# Mutations at the interface of a minibinder with a VanZ family protein

The target is a VanZ family protein from Verrucomicrobium.

Target sequence: MLSRPLPWFCGVAAWFALLFFLSSRPMPQMPGPEIPHMDKIMHATYFMLGSTMLYMGVRLQNPDRSWWQASLIAIGFCALVGLSDEFHQNFVPGRSGNDPYDWMADVLGGFLASGLGGLIYSWVGGKRLVAAPIHR

Starting minibinder sequence: PPPPFFLFFDFFDFLFLFFFEIYAEEYKRQRREANPLPPGEQEEADREAEEEAFVLHLYNFVAPP

Predicted structure:
């Protein structure tokens, strides 16, 4: 069975919708524990999720795309979405859109997605080429 | 087979819950230290803190300040 690009792109759309929805709402007024780096690590993980889905979508859509082309798309996606999200938050009451460390975490997610997406794609793409046996 | 698609989401669901457990336990610990209560009242306070921690965790995970 072959993985199709459409489910991955649908995942990106749902990922962005959740990001946009929560970024459009004020932060809860209950201040949580201030654990340095924990929020950056968790947020980078979220961007890794969305960026990996995009990586898979663009590689599966056109298998002639190279690892570096898909990686550039994934990293650029995170940089642009992160920047636009910071800009968007300036219009949301109770939010600030001037945190360069949040943006750095977003971009880090893109770099991590390049690695994870490459691994997943080699498994899916390699299985597509190898798992199409002549006599099975 | 589509195991990469489903395993992928299971992986991130695990990470979300893993970070939540760390975050929630630290939040409850800080709340206990800031406002110690009698044993009979502490269980309710911990439950309220965990509910608050989940909302804060979701916002920090998806759309931090």
């Amino acid at each position: 069975m072959l993985s199709r690009p459409l489910p991955w792109f649908c995942g990106v759309a749902a990922w962005f919708a959740l990001l946009f929805f929560l970024s459009s709402r004020p932060m809860p007024q209950m201040p949580g524990p201030e654990i340095p780096h924990m929020d950056k690590i968790m947020h980078a993980t979220y961007f890794m999720l969305g960026s990996t889905m995009l990586y898979m979508g663009v590689r599966l859509q056109n298998p002639d795309r190279s690892w570096w082309q898909a990686s550039l798309i994934a990293i650029g996606f995170c940089a642009l979405v992160g920047l636009s999200d910071e800009f968007h938050q300036n219009f949301v009451p109770g939010r600030s859109g001037n945190d360069p460390y949040d943006w750095m975490a977003d971009v880090l997610g893109g770099f991590l997605a390049s690695g994870l997406g490459g691994l997943i794609y080699s498994w899916v793409g390699g299985k597509r080429l190898v798992a199409a046996p002549i006599h099975r | 087979p589509p195991p990469p698609f489903f395993l992928f989401f299971d992986f991130f669901d695990f990470l979300f819950l893993f970070f939540f457990e760390i975050y929630a336990e630290e939040y409850k610990r800080q709340r206990r230290e800031a406002n110690p209560l009698p044993p009979g009242e502490q269980e309710e306070a911990d439950r309220e803190a965990e509910e608050e921690a989940f909302v804060l965790h979701l916002y920090n995970f998806v759309a931090p300040p």

Every structure and binding outcome described here is computed, and none has been measured.

## The second helix and the target's P33 loop

Round 1 combines Y23V, L56Y and V62I, and the mutant should bind about as well as the starting design, which remains the baseline. V23 adds target M38 to its contact with P33, and Y56 trades target P28 for M27, G32 and P33. I62 loses target L19 and the backbone hydrogen bond to H43. Gains and losses may cancel.

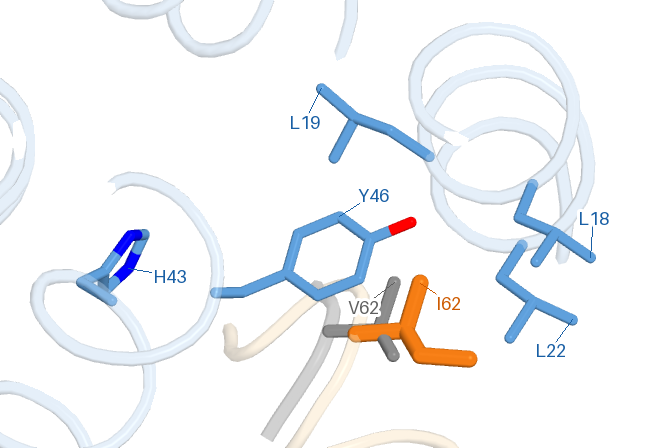
V62I beside target L18, L19, L22, H43 and Y46, with the old side chain gray, the new one orange and target residues blue. Each close-up shows one of several predicted models, with close polar atoms joined by dashes; the text counts only contacts that most of the models share.

Round 2 tests N60D, which is predicted to perform better against the target and becomes the baseline. Amide and carboxylate alike only graze target M27, D39, M42 and H43, so direct contacts do not explain the gain. A small repositioning may contribute, since binder F19 now reaches target T45 and Y23 reaches M42.

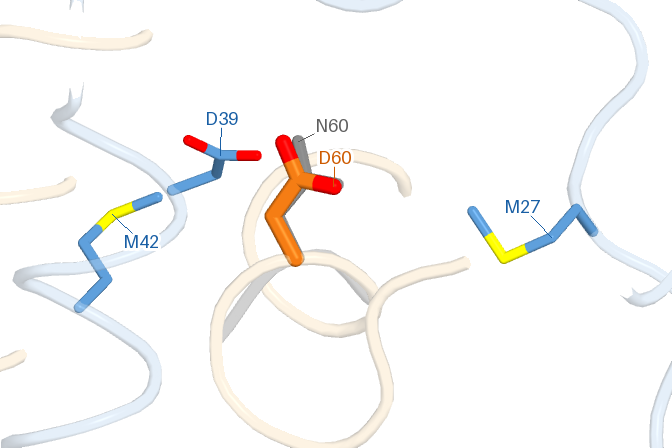
N60D with target M27, D39 and M42.

With P1Q and Y27L in round 3, predicted affinity rises, and both are carried forward. Q1 meets target L2, whereas the proline had no lasting partner, and L27 keeps the tyrosine's contact with target P33. Binder Y23 gains target I35 and M38, and D60 settles against D39. The smaller leucine may let the first helix sit closer, although the two mutations are not tested apart.

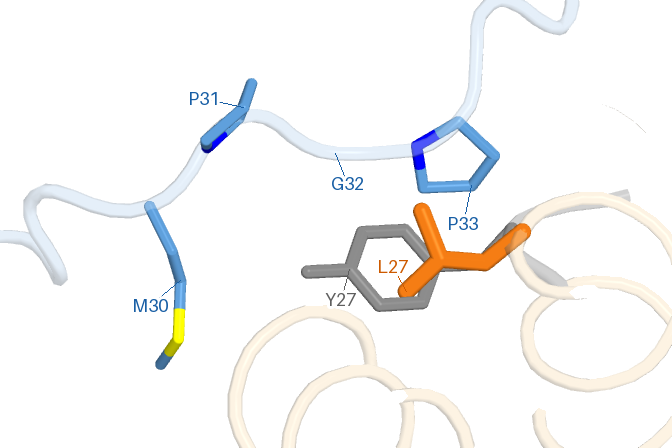
Y27L beside target M30, P31, G32 and P33.

## The binder's ends and the target's helices

The F5M and V62N mutant of round 4 should bind far less avidly than the baseline, and it has no reliably predicted placement. In the baseline, F5 rests against target P7 and W8, while V62 sits among L18, L19, L22 and Y46. A polar amide is plausibly costly in that largely hydrophobic pocket, but removing the ring at position 5 could also matter.

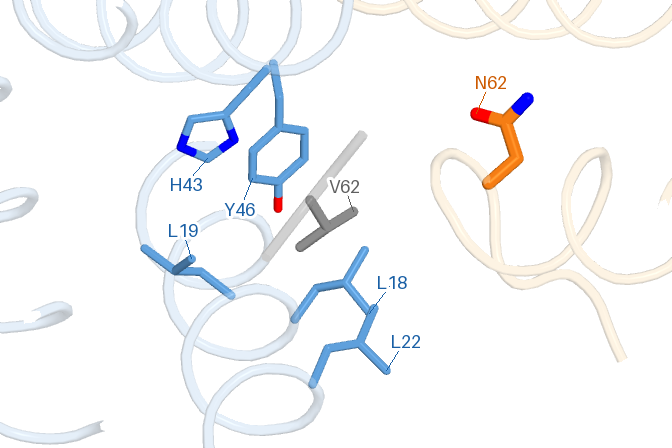
V62N laid onto the earlier design's pose, with target L18, L19, L22, H43 and Y46.

Round 5 introduces P3D, R47E and L58A, and this form is predicted to perform far better, becoming the baseline. D3 only brushes target S3, position 47 stays clear of the target, and A58 gives up most of leucine's contact with target L22. Elsewhere, binder F12 gains target W15 and F19 loses I41. These changes hardly explain so large a gain; altered charge or relieved crowding might contribute.

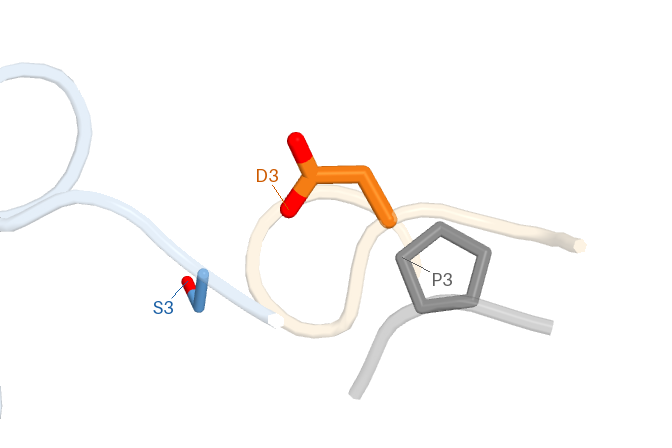
P3D beside target S3.

With F8L and P64S in round 6, predicted affinity falls sharply, so neither is kept. F8 spans target W8, L49, T52, M53 and I120, whereas leucine reaches only L49 and T52. S64 forms hydrogen bonds to target D39 and Q89 but loses proline's backbone bond to R95. The new polar contacts apparently cannot make up for lost aromatic coverage, a looser tail, or both.

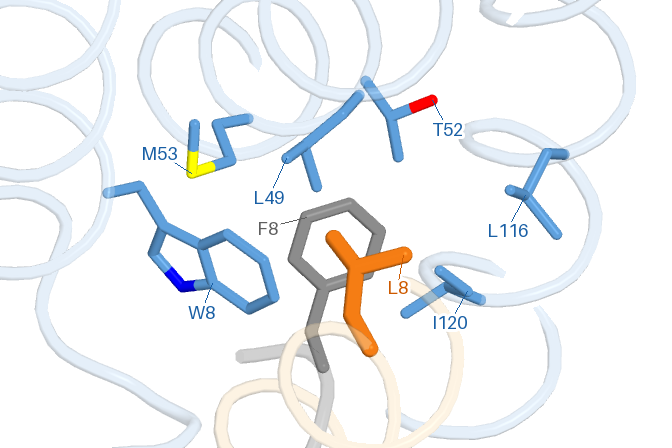
F8L with target W8, L49, T52, M53, L116 and I120.

## The target's surface from P28 to T45

The V55E mutant of round 7 should bind far less avidly, and the baseline stands. Valine lightly contacts target P28 and M30, while glutamate presses against P28, probably placing a charge where nothing compensates for it. Binder F12 also shifts from target W15 and Y46 toward T45, M48 and L116.

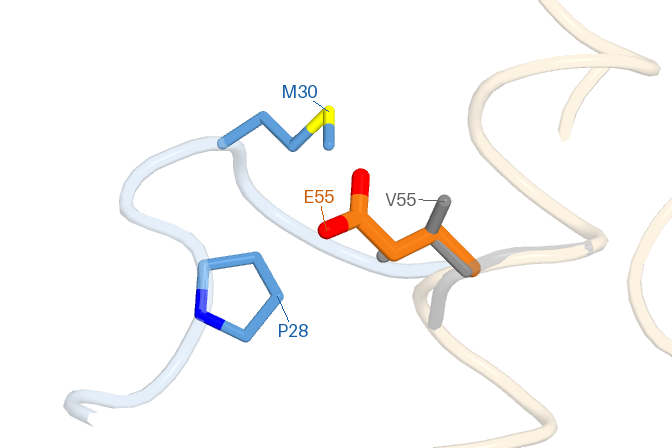
V55E beside target P28 and M30.

Round 8 combines F19S, Y23F and Q30Y, a form expected to perform far worse, with no dependable model of the complex. Baseline F19 covers target M38, M42 and T45, Y23 lies against P33, I35, M38 and M42, and Q30 hydrogen-bonds to the backbone of E34. Serine cannot supply a ring's nonpolar surface, but the other mutations may share responsibility. None is retained.

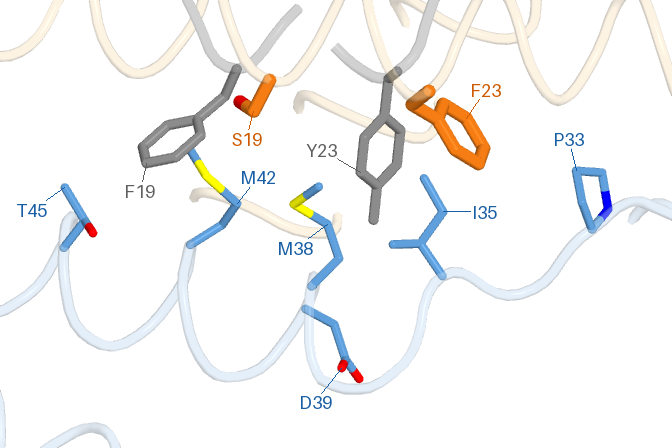
Y23F and F19S with target P33, I35, M38, D39, M42 and T45.

With Q30E, V55E and A58L in round 9, predicted affinity drops steeply, leaving the baseline unchanged. E30 retains the hydrogen bond to the backbone of target E34 but otherwise loses contact with that residue. E55 again meets target P28, and L58 regains L22. Because V55E alone causes a large loss, the other mutations cannot be judged here.

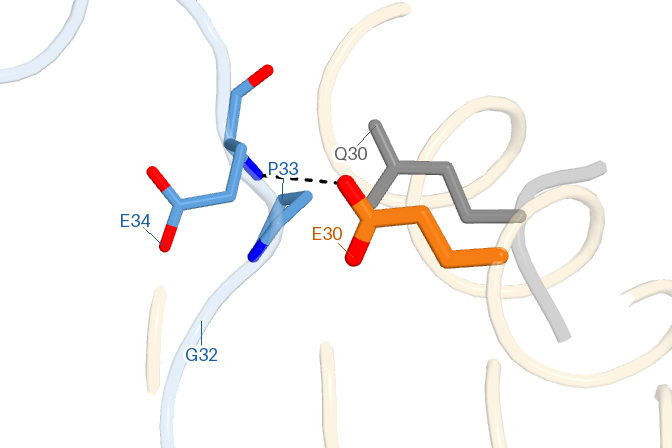
Q30E beside target G32, P33 and E34.

The Q30S mutant of round 10 should bind far less avidly and is set aside. Glutamine lies against target P33 and E34 and bonds to the E34 backbone, while serine holds no persistent contact. Both are polar, so the loss suggests that reach matters at this position.

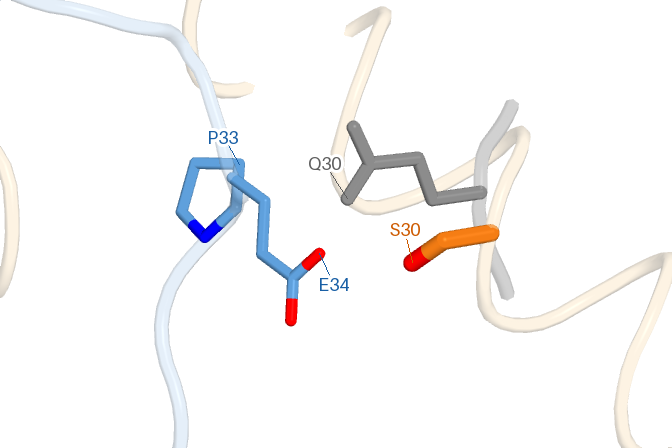
Q30S beside target P33 and E34.

Round 11 pairs F19M with E26V, which is predicted to perform far worse and is not adopted. M19 still meets target M38, M42 and T45, and V26 still meets P33 and I35, although binder F12 loses target W15. The contacts explain little. Methionine may fill the site less well than a rigid ring, or β-branched valine may weaken the helix.

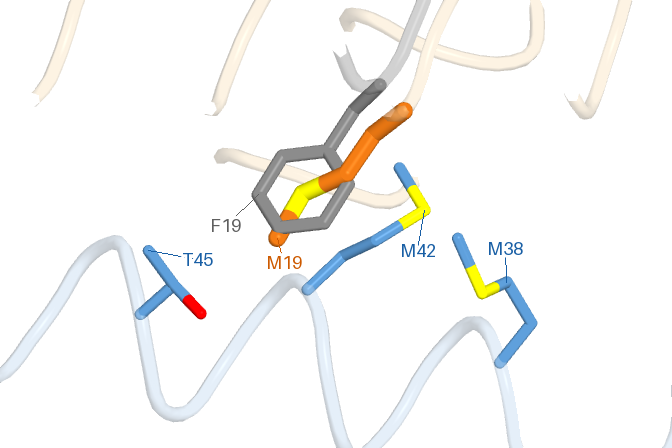
F19M with target M38, M42 and T45.

## The second helix and the pocket around L22 and Y46

With F5M, Q30T and Y59F in round 12, predicted affinity falls markedly, and the baseline is retained. M5 loses target G11, and T30, like serine, fails to engage the target's loop. F59 preserves tyrosine's contacts with target L22, R25, M27 and P28. Shortening residue 30 could account for the loss, which leaves the value of the tyrosine hydroxyl unresolved.

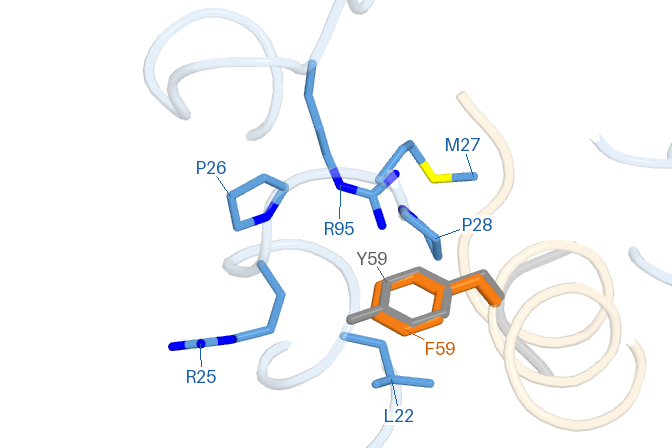
Y59F with target L22, R25, P26, M27, P28 and R95.

The E52D and V62F mutant of round 13 should bind far less avidly and is discarded. D52 still meets target M30, but F62 loses target L19 and the backbone hydrogen bond to H43. Binder F61 and P64 also lose their backbone bonds, to target H43 and R95 respectively. The bulky ring may displace the end of the helix, though E52D cannot be excluded.

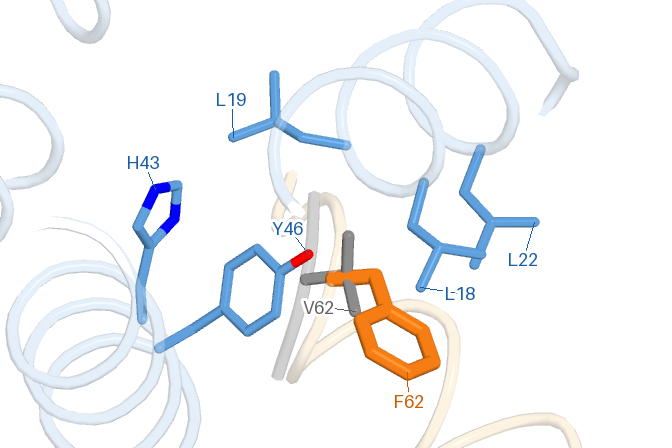
V62F with target L18, L19, L22, H43 and Y46.

Round 14 tests F61Y, which is predicted to perform worse, though by less than the preceding mutant, and is not kept. Tyrosine preserves the contacts with target M42, T45 and Y46 and the backbone bond to H43. However, binder F12 moves from target W15 and Y46 to M48 and L116, and F11 leaves L49. Accommodating the hydroxyl may disturb the neighboring helix.

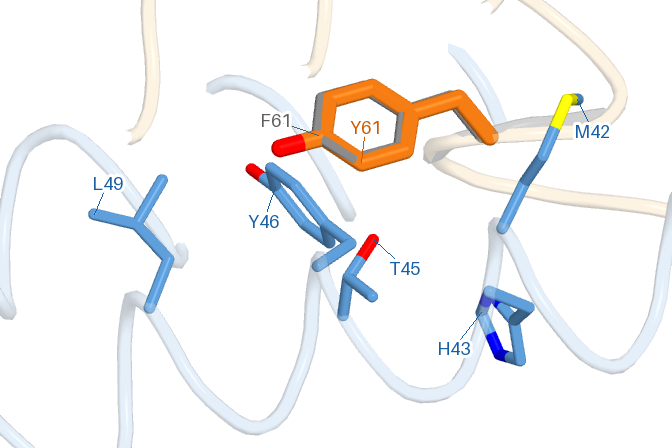
F61Y with target M42, H43, T45, Y46 and L49.

With Y59L, F61D and P64L in round 15, predicted affinity plunges and the binder's position becomes uncertain, so the baseline stands. The mutations remove the ring beside target L22 and P28, the ring against M42, T45 and Y46, and the proline beside H43. Burying an aspartate at position 61 is a plausible cause, but it is not isolated.

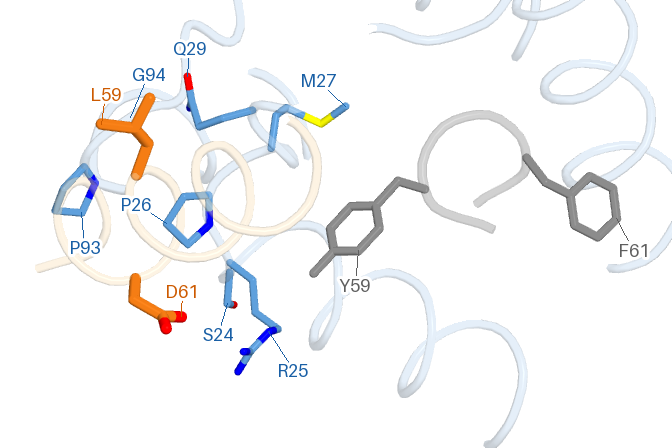
Y59L and F61D laid onto the earlier design's pose, with target S24, R25, P26, M27, Q29, P93 and G94.

## The first helix and the target's loop from M30 to E34

The I22V, Q30F and E52I mutant of round 16 should bind far less avidly and is not carried forward. V22 and I52 keep their respective target partners, M38 and M30. F30 lies along target P31, G32 and P33 but cannot donate glutamine's hydrogen bond to E34, and binder F12 again leaves W15 and Y46. Added nonpolar surface does not appear to offset these losses.

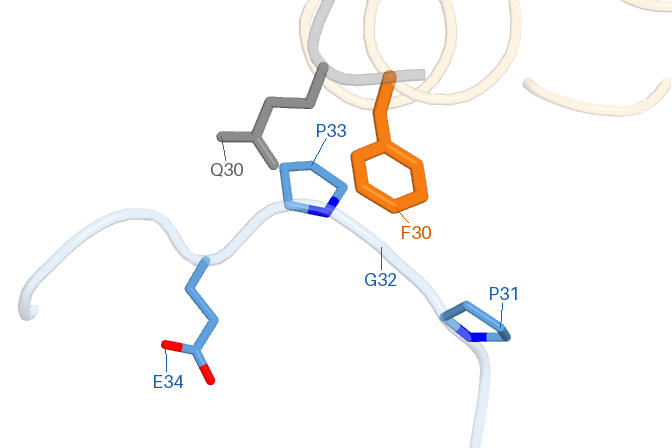
Q30F beside target P31, G32, P33 and E34.

Round 17 pairs L27Y with Q30R, which is expected to perform far worse and is also dropped. Y27 keeps target P33 but loses G32, while R30 only skims P33 and E34, without the hydrogen bond. Binder Y23 loses target I35 and D60 loses D39, both contacts that arrived in round 3. This is consistent with leucine suiting position 27, although Q30R confounds the comparison.

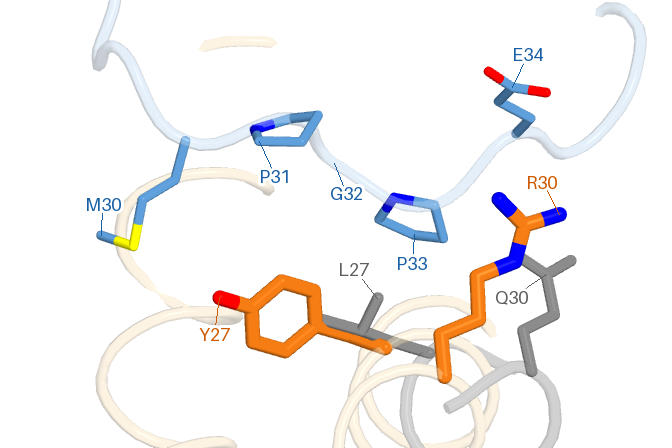
L27Y and Q30R with target M30, P31, G32, P33 and E34.

## What the target asks of a binder

The best design comes from round 5 and carries P1Q, P3D, Y27L, R47E, L58A and N60D. It is predicted to bind far better than the starting design, through a confidently modelled interface.

Final sequence: QPDPFFLFFDFFDFLFLFFFEIYAEELKRQRREANPLPPGEQEEADEEAEEEAFVLHAYDFVAPP

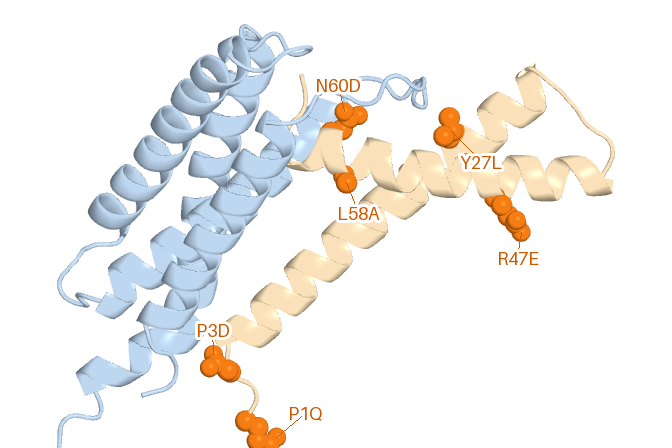
The final complex, with the target pale blue, the binder pale orange and side chains that differ from the start as orange spheres.

The predictions favor a broad hydrophobic face on the binder's first helix. F5, F8 and F12 cover the target around W8, W15 and L49, while F19 and Y23 cover M38 and M42. On the second helix, Y59 lies against target L22 and P28, F61 against M42 and Y46, and the compact V62 beside L18 and L19, with backbone bonds from this end of the binder to target H43 and R95. Support for most of these side chains comes from contacts and combined mutations.

Single mutations give firmer guidance, favoring aspartate over asparagine at binder position 60, glutamine over serine at 30, valine over glutamate at 55 and phenylalanine over tyrosine at 61. Q1 and L27 are favored only as a pair, and D3, E47 and A58 only as a group. The predictions argue against shortening the side chain that reaches the backbone of target E34, placing an acid against target P28 and, more tentatively, shrinking the binder's aromatic residues or making position 62 polar or much bulkier.